Interviewer: The target is a STAS domain-containing protein from Pseudonocardia, and the sequence may be one domain of it.

Target sequence: MNPVPDGPVPGSTAPDGTTPDGTTREETVPGGAAVAEVVLEGELDISTLDGAMRRVEEAERDRPRLLVVDLSQLAFVDSSGVRLVLLAQERARAGGRRLAVRLGTGPALRVFQALGLLDKLDVLPPPPVGETAPGART

Starting binder: PNIIYSKKEFYKLMKRLSKRILKHFKGDKEYRKKAKEKAKKYKNYKDDKEDVEIAKEIAKNIA

A model of the two together, with the target as the first chain:
């Protein structure tokens, strides 16, 4: 029995293994991650931009409904980081998906503030790092 | 259309953005020193035309 259109899987490239199907699975998309997250670390500048872009593009290949690019861990960032984010935002928009960023409280936040971009992006609050309580992990 | 022309325009835009960013990092000697050192690498950057257009959008937003 062929899994005809019961899996309105998005065409022939759907990387979905869940065909036993419940008719109510529509709210959970098994074919790709609903959310993907890329955490960038170290320094993001013109010399590291290509590598960082490749990591973002790898995450985009799964076509997540939301891609989160986390810049909060960067030790240094300049306008190259802004370009990375804006290019990813344009690709997400063109594909009907969303991009959000985490800027943290360090240099990434200041760079985007300096360029007046905070109201142009979907900026998420920092995730609870292990614990939001004062001091208490491991 | 001249690829060299696109690189020069991109470089000028990135310098303008860097100046704006550095203004917000007054008093942060470490950041400013790193930024100046890294700016030397922009002279050799080979960019796509799409990247130049995105940088122009960024420049519009810092007004």
């Amino acid at each position: 029995m062929n899994p005809v259109p019961d899996g309105p899987v998005p065409g022939s490239t759907a990387p979905d293994g869940t065909t036993p199907d419940g008719t109510t699975r529509e709210e959970t998309v098994p074919g790709g991650a609903a959310v993907a997250e890329v955490v960038l670390e170290g320094e993001l500048d013109i010399s590291t931009l290509d590598g960082a872009m490749r990591r973002v593009e790898e995450a985009e290949r799964d076509r997540p409904r939301l891609l989160v690019v986390d810049l909060s861990q960067l030790a240094f960032v300049d306008s190259s980081g802004v370009r990375l984010v804006l290019l990813a935002q344009e690709r997400a928009r063109a594909g009907g998906r969303r991009l959000a960023v985490r800027l943290g409280t360090g240099p990434a936040l200041r760079v985007f503030q300096a360029l007046g971009l905070l109201d142009k992006l979907d900026v998420l609050p920092p995730p609870p790092v292990g614990e939001t309580a004062p001091g208490a992990r491991t | 259309p001249n690829i060299i022309y696109s690189k020069k325009e991109f470089y000028k835009l990135m310098k303008r953005l860097s100046k704006r960013i550095l203004k917000h990092f007054k008093g942060d000697k470490e950041y400013r020193k790193k930024a100046k050192e890294k700016a030397k690498k922009y002279k050799n950057y080979k960019d796509d035309k799409e990247d130049v257009e995105i940088a122009k959008e960024i420049a519009k937003n810092i007004a």

Nobody has made or tested any binder discussed here; the structures and the binding effects alike are computed predictions.

Trial 1 is a single swap, Y31I. Y31 sits on the binder's helix 2, lies against the target's F76 and hydrogen-bonds to the backbone of V77. Before I put Y31I on the order sheet, tell me: is it predicted to hurt binding?

Designer: Yes, predicted binding suffers badly, so the start remains the incumbent. The model has no pose for the variant that it trusts, so new contacts can't be read. Isoleucine is greasy but has neither ring nor hydroxyl, which probably costs the hydrogen bond.

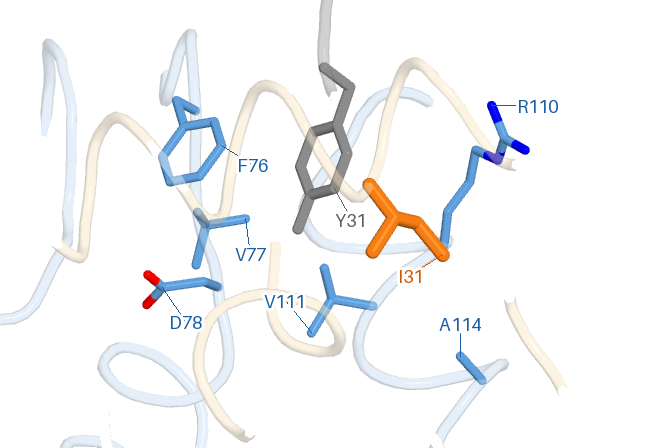
Close-up of Y31I laid onto the earlier design's pose, old side chain gray, new one orange, and target residues including F76 and V77 blue. Dashes in these pictures mark polar contacts in a single prediction; the description keeps to bonds found in a majority of the models.

Interviewer: Trial 2 combines I21S, Y31M and Y42V. I21 on helix 1 rests on the target's S79, V111 and L115. Y31 is as before, and Y42 on helix 2 touches I46 and hydrogen-bonds to S80. Judge the variant: does predicted binding drop?

Designer: Yes, it is predicted to drop a long way, and the incumbent stays. Again the modelled complex is too uncertain to show contacts. I suspect the loss of two tyrosine hydroxyls and a greasy isoleucine matters, but the three swaps can't be separated.

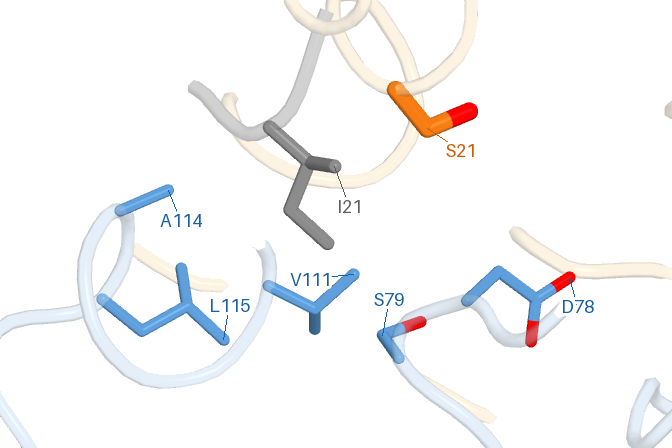
Close-up of I21S laid onto the earlier design's pose, with the target's S79, V111 and L115 among the residues drawn.

Interviewer: Trial 3 is D47E alone. D47 is in a binder loop and only grazes the target's R83. Does the variant outperform the incumbent in predicted binding?

Designer: No, the two are predicted to perform alike, so D47 stays. E47 makes no lasting contact with the target. The charge is unchanged and little was touching to begin with, which probably explains the tie.

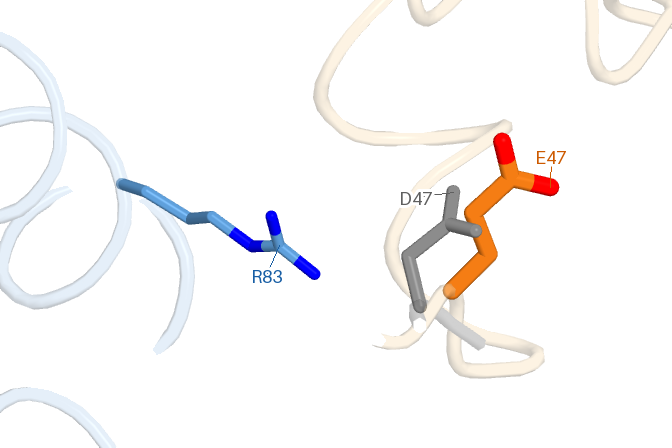
Close-up of D47E beside the target's R83.

Interviewer: Trial 4 brings F25L, K34L and I58W. F25, in a loop, covers the target's P107, R110 and V111. K34 on helix 2 pairs its charge with E43 and lies along F76. I58 on helix 3 touches L86. Is this a predicted upgrade over the incumbent?

Designer: No, it's a predicted downgrade, a plain one, and none of the three is kept. No dependable pose comes out. K34L removes a positive charge facing the target's acidic E43, a likely cost, though the other swaps may share the blame.

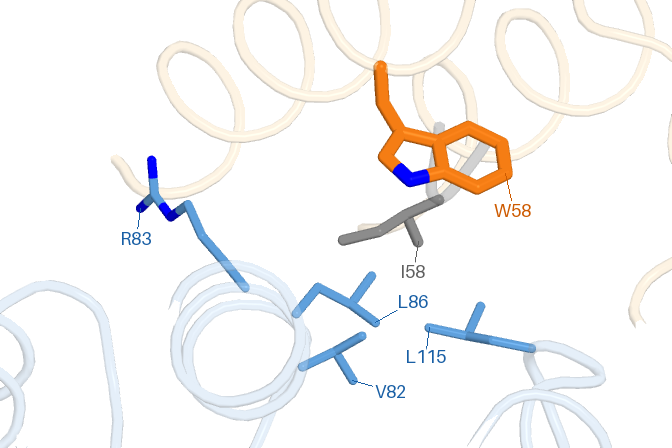
Close-up of I58W laid onto the earlier design's pose, with the target's V82, R83, L86 and L115.

Interviewer: Trial 5 is K49P, E50L and A55M, all on helix 3. E50 touches the target's L87; K49 and A55 have no steady contact. Before I put these on the order sheet, are they predicted to hurt binding?

Designer: No, they're actually predicted to help, and all three carry forward into a new incumbent. M55 now reaches R83, while P49 and L50 touch nothing steadily. Elsewhere, the binder's D28 gains a salt bridge with R110. Methionine's longer, greasy side chain plausibly adds contact, but the trial doesn't isolate it.

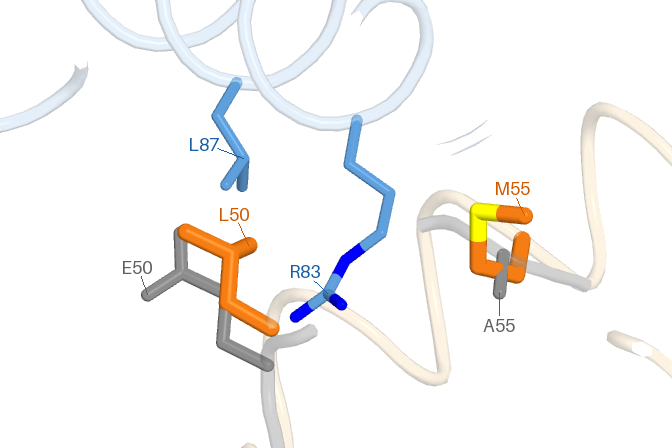
Close-up of E50L and A55M near the target's R83 and L87.

Interviewer: Trial 6 is I54L alone. In the incumbent, I54 on helix 3 touches the target's L86, L87 and E90. Judge the variant: does predicted binding drop?

Designer: No, it is predicted to hold steady, and I54 stays. L54 keeps L86 and L87 but loses E90, and two links to R110 disappear: the one from H24's backbone and D28's salt bridge. Leucine and isoleucine are equally greasy and the same size, which may be why little changes overall.

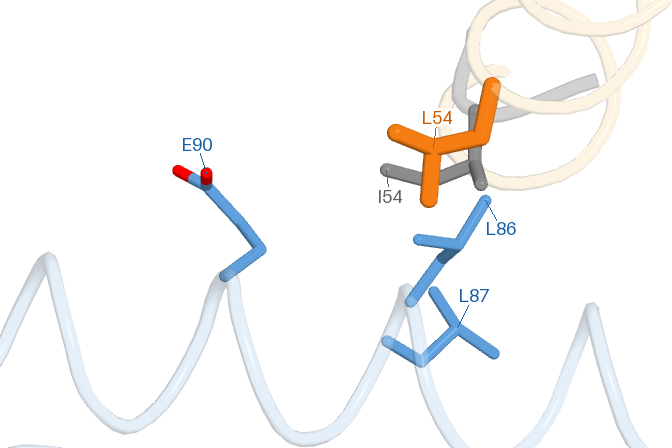
Close-up of I54L with the target's L86, L87 and E90.

Interviewer: Trial 7 is K41E, also alone. K41 on helix 2 has no steady contact in the incumbent. Does the variant outperform it in predicted binding?

Designer: No, they're predicted to perform alike, so K41 stays. E41 does settle against the target's I46, but a charged side chain probably gains little from a greasy neighbour.

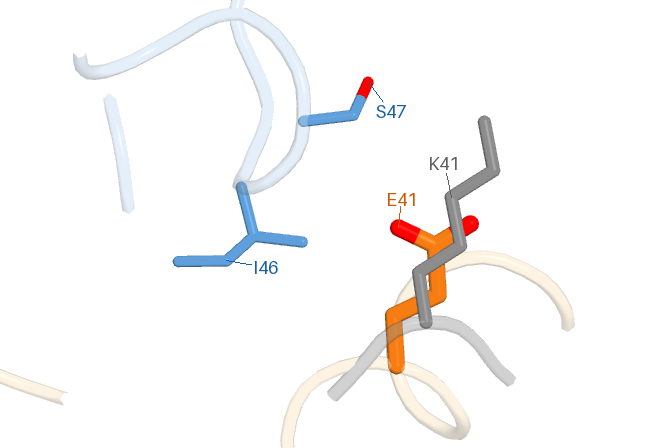
Close-up of K41E near the target's I46 and S47.

Interviewer: Trial 8 has R20Q, K38R and I58V. R20 on helix 1 touches the target's L115. K38 on helix 2 forms salt bridges with E43 and D45 and lies against F76. I58 touches L86. Is this a predicted upgrade over the incumbent?

Designer: Yes, it's a predicted upgrade, and all three swaps are carried forward. Q20 keeps L115 and adds a hydrogen bond to the backbone of A114. R38 keeps both salt bridges, and V58 moves to L115 and L117. Y42 also gains hydrogen bonds to S80 and R83. Glutamine's polar side chain probably helps, but credit belongs to the set.

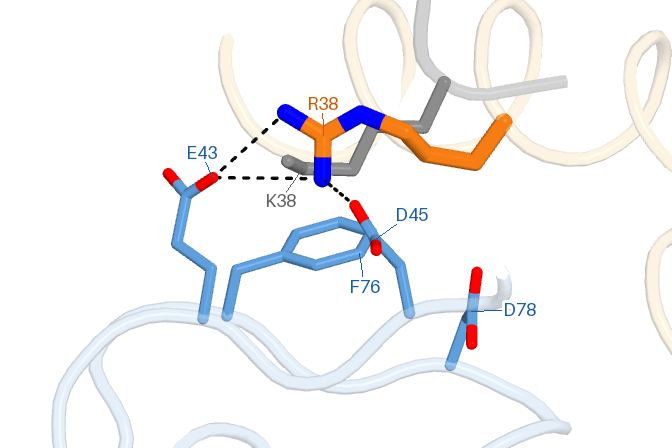
Close-up of K38R with the target's E43, D45, F76 and D78.

Interviewer: Trial 9 is H24L, K41H and I62W. H24 on helix 1 touches the target's A114, and its backbone hydrogen-bonds to R110. K41 now touches I46, and I62 on helix 3 touches L115. Before I put these on the order sheet, are they predicted to hurt binding?

Designer: Yes, predicted binding suffers heavily, and the incumbent stays. The model can't settle on a reliable pose. Tryptophan is much bulkier than isoleucine, so crowding near L115 is possible, but no single swap can be blamed.

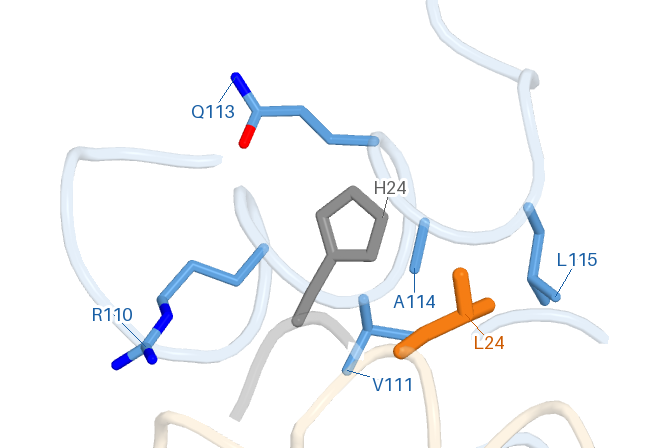
Close-up of H24L laid onto the earlier design's pose, with the target's R110, A114 and L115 among the residues drawn.

Interviewer: Trial 10 is F10W, L17F and F25Y. F10 on helix 1 grazes the target's R83, L17 on the same helix touches L115, and F25 covers P107, R110 and V111. Judge the variant: does predicted binding drop?

Designer: Yes, it's predicted to drop far below the incumbent, which stays. No contacts can be read with confidence. All three swaps add bulk, so a poorer fit is a reasonable guess.

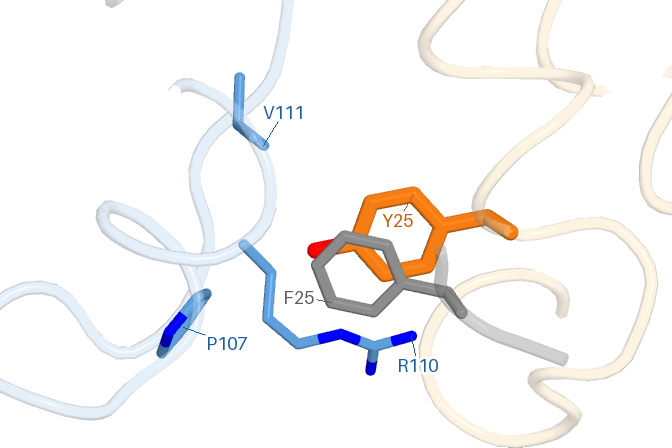
Close-up of F25Y with the target's P107, R110 and V111.

Interviewer: Trial 11 is Y31R, A35S and Y42F, all on helix 2. Y31 and A35 both touch the target's F76, and Y31 also hydrogen-bonds to V77's backbone. Y42 touches I46 and R83 and hydrogen-bonds to S80 and R83. Does the variant outperform the incumbent in predicted binding?

Designer: No, it's predicted to underperform by a wide margin, and nothing is kept. The pose is again unreliable. Y31R and Y42F both remove a hydroxyl that was hydrogen-bonding, a likely part of the loss.

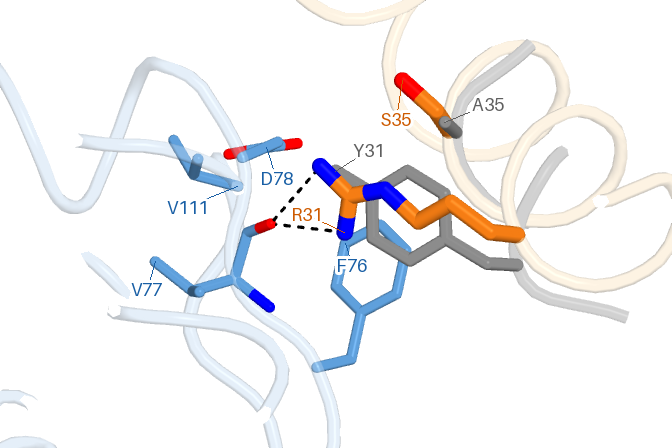
Close-up of Y31R and A35S with the target's F76, V77, D78 and V111.

Interviewer: Trial 12 is Y45N, M55I and N61Q. Y45, in a loop, touches the target's I46 and R83 and hydrogen-bonds to R83. M55 touches R83, and N61 on helix 3 hydrogen-bonds to the backbone of G116. Is this a predicted upgrade over the incumbent?

Designer: No, it's a predicted downgrade, and a large one, so the incumbent stays. N45 only brushes I46, I55 touches nothing steadily, and Q61 just grazes K120. Nearby, Y42 loses its hydrogen bond to S80. Asparagine has no aromatic ring to cover I46 and R83, which may matter most, though the trial can't prove it.

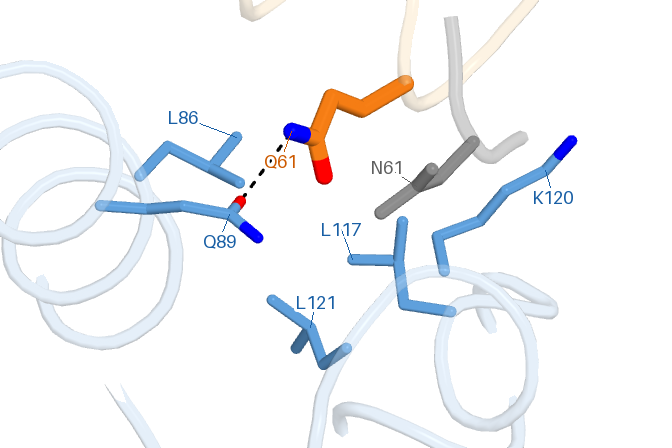
Close-up of N61Q, the old binder laid onto the new pose, with the target's L117 and K120 among the residues drawn.

Interviewer: Trial 13 is H24Q, Y45S and M55A. The old residues touch what they did before: H24 meets A114 and R110, Y45 meets I46 and R83, and M55 meets R83. Before I put these on the order sheet, are they predicted to hurt binding?

Designer: Yes, predicted binding suffers badly, and the incumbent stays. Q24 keeps the backbone hydrogen bond to R110 and its hold on A114. S45 hardly meets I46, however, and A55 makes no steady contact. Shrinking both side chains probably uncovers R83, more than D51's added contact there can repair.

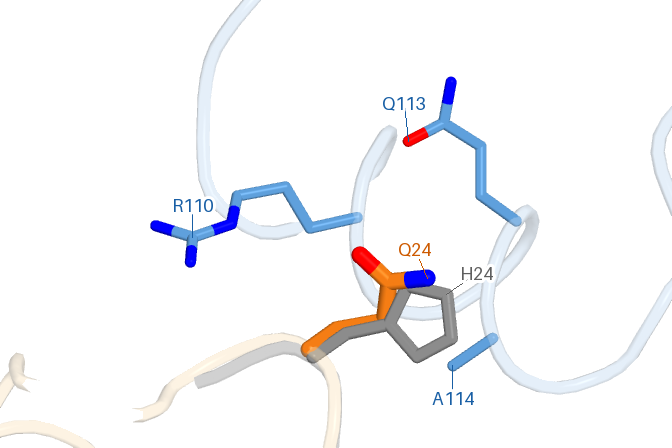
Close-up of H24Q with the target's R110, Q113 and A114.

Interviewer: Trial 14 is Y31F, M55Y and I62L. Y31 still has F76 and V77's backbone, M55 has R83, and I62 has L115. Judge the variant: does predicted binding drop?

Designer: Yes, it's predicted to drop a long way, so these swaps are discarded. F31 touches F76 and P107 but loses the V77 hydrogen bond, as expected without a hydroxyl. Y55 keeps R83 and adds a hydrogen bond to S79's backbone, and L62 keeps L115. Y42 and N61 each lose a hydrogen bond. The contacts don't fully explain so large a fall.

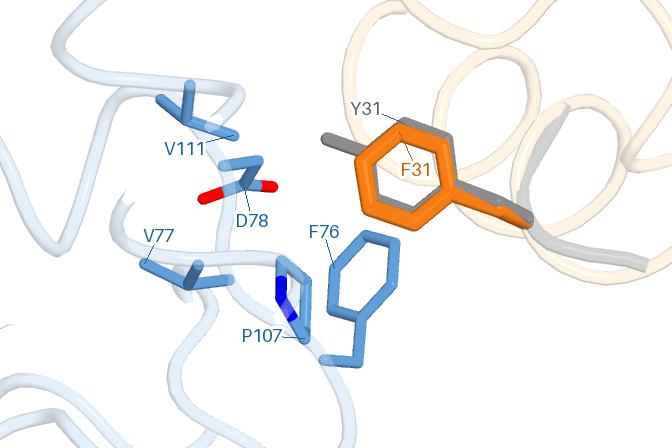
Close-up of Y31F with the target's F76, V77, D78, P107 and V111.

Interviewer: Trial 15 returns to I54L alone, now on the incumbent with Q20, R38 and V58. I54 touches the target's L86 and L87. Does the variant outperform the incumbent in predicted binding?

Designer: Yes, this time it's predicted to outperform, and L54 is carried forward. L54 touches the same two leucines. The gains lie elsewhere: F10 meets R83, M14 meets S79, and L50 meets E90. Perhaps leucine's different shape lets the helices settle better, but its own contacts don't show why.

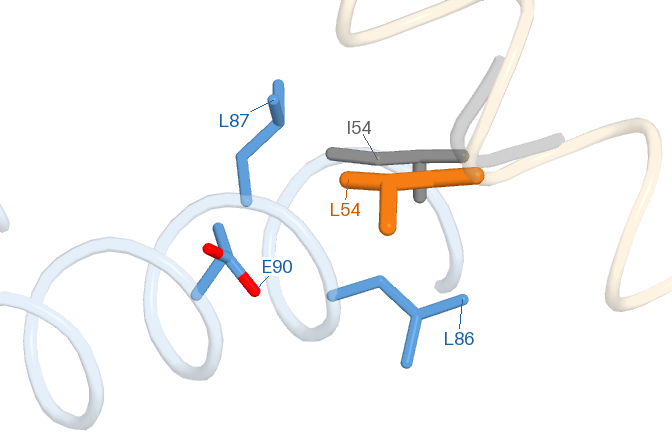
Close-up of I54L with the target's L86, L87 and E90.

Interviewer: Trial 16 is I3K, Y45V and D48T. I3 and D48, both in loops, have no steady contact. Y45 touches the target's I46 and R83 and hydrogen-bonds to R83. Is this a predicted upgrade over the incumbent?

Designer: No, it's a predicted downgrade, and the incumbent stays. V45 holds I46 but loses R83, while K3 and T48 touch nothing steadily. Y42 also loses its contacts with S80 and R83. Valine can't replace tyrosine's ring or hydroxyl, so Y45V is the likeliest culprit, though not an isolated one.

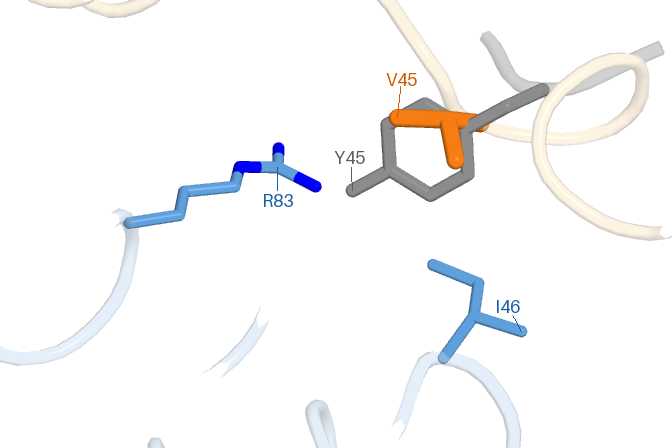
Close-up of Y45V with the target's I46 and R83.

Interviewer: Trial 17 is H24E, Y42S and Y45V. H24 touches the target's A114. Y42 and Y45 both touch I46 and R83 and hydrogen-bond to R83, and Y42 also hydrogen-bonds to S80. Before I put these on the order sheet, are they predicted to hurt binding?

Designer: Yes, predicted binding suffers, and none is kept. E24 gains a salt bridge with R110, as opposite charges should, but S42 and V45 keep only slight contacts. Losing two tyrosines probably outweighs that gain.

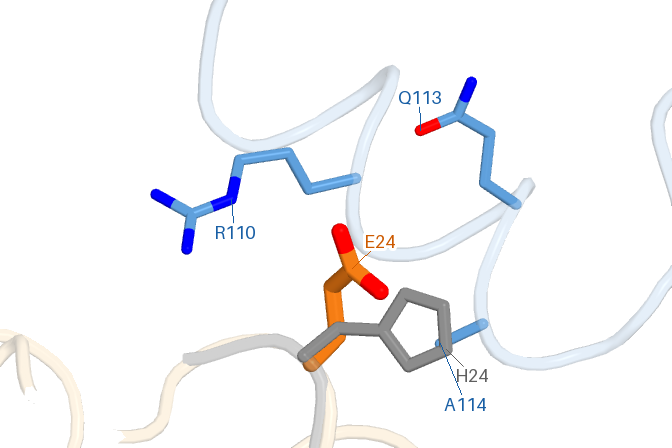
Close-up of H24E, from the trial with Y42S and Y45V, near the target's R110, Q113 and A114.

Interviewer: Trial 18 is H24E, K41L and N44L. H24 touches A114, K41 touches I46, and N44 on helix 2 has no steady contact. Judge the variant: does predicted binding drop?

Designer: Yes, it's predicted to drop, and the incumbent stays. E24 touches R110 and A114, this time without a salt bridge. L41 keeps I46, and L44 just reaches it. Y42 loses S80 and R83, perhaps because the added greasy bulk disturbs its surroundings.

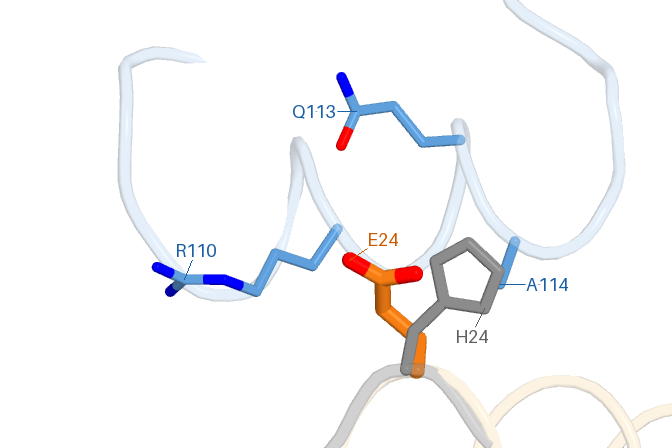
Close-up of H24E, from the trial with K41L and N44L, near the target's R110, Q113 and A114.

Interviewer: Trial 19 is L17M, F25W and D51Y. L17 touches the target's L115, F25 covers P107, R110 and V111, and D51 on helix 3 forms a salt bridge with R83. Does the variant outperform the incumbent in predicted binding?

Designer: No, it's predicted to underperform by a wide margin. The model offers no pose worth reading. D51Y gives up a negative charge facing R83, a probable cost, but the swaps came together.

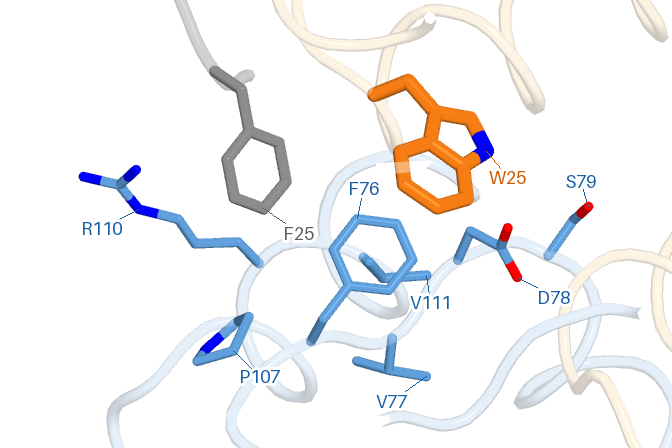
Close-up of F25W laid onto the earlier design's pose, with the target's P107, R110 and V111 among the residues drawn.

Interviewer: So which design finishes as the overall best?

Designer: The one from trial 15, predicted to bind far better than the start. It carries K49P, E50L, A55M, R20Q, K38R, I58V and I54L.

Final binder: PNIIYSKKEFYKLMKRLSKQILKHFKGDKEYRKKAKERAKKYKNYKDDPLDVELMKEVAKNIA

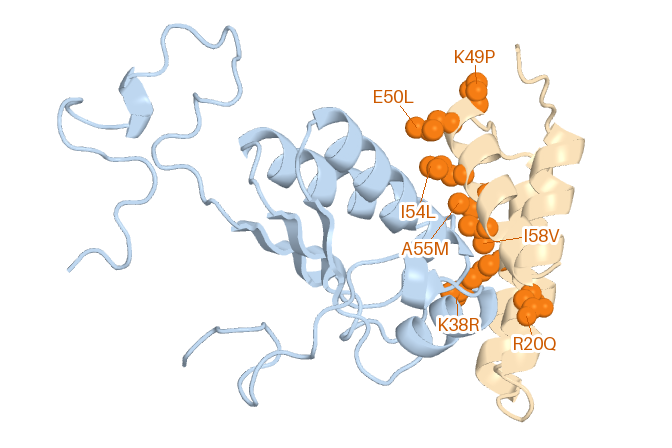
The whole final complex, target pale blue and binder pale orange, with the side chains that differ from the start as orange spheres.

Interviewer: What does this target want from a binder?

Designer: The predictions favor tyrosine at 31, facing F76 and V77's backbone. Y31I fails alone, and methionine, arginine and phenylalanine fail in company. They also favor keeping Y42 and Y45 around I46, S80 and R83, where every replacement tried sits in a losing set.

Near the acidic E43 and D45, they favor positive charge: K34 and R38. D51 offers R83 the opposite charge. F25 suits P107, R110 and V111; leucine, tyrosine and tryptophan there all come in losing sets.

Along the greasy stretch from L86 to L117, modest side chains look best: I21, L54, V58 and I62, with M55 reaching R83. Q20 adds a polar link to A114's backbone. The benefit of L54 depends on its background, and most other gains arrived in groups.

What to avoid, on these predictions, is trading the tyrosines for smaller or ringless side chains, removing charges that face opposite ones, or counting on a new salt bridge at 24 to make up for lost contacts. Positions 41 and 47 tolerate a glutamate, so they look like poor places to seek large gains.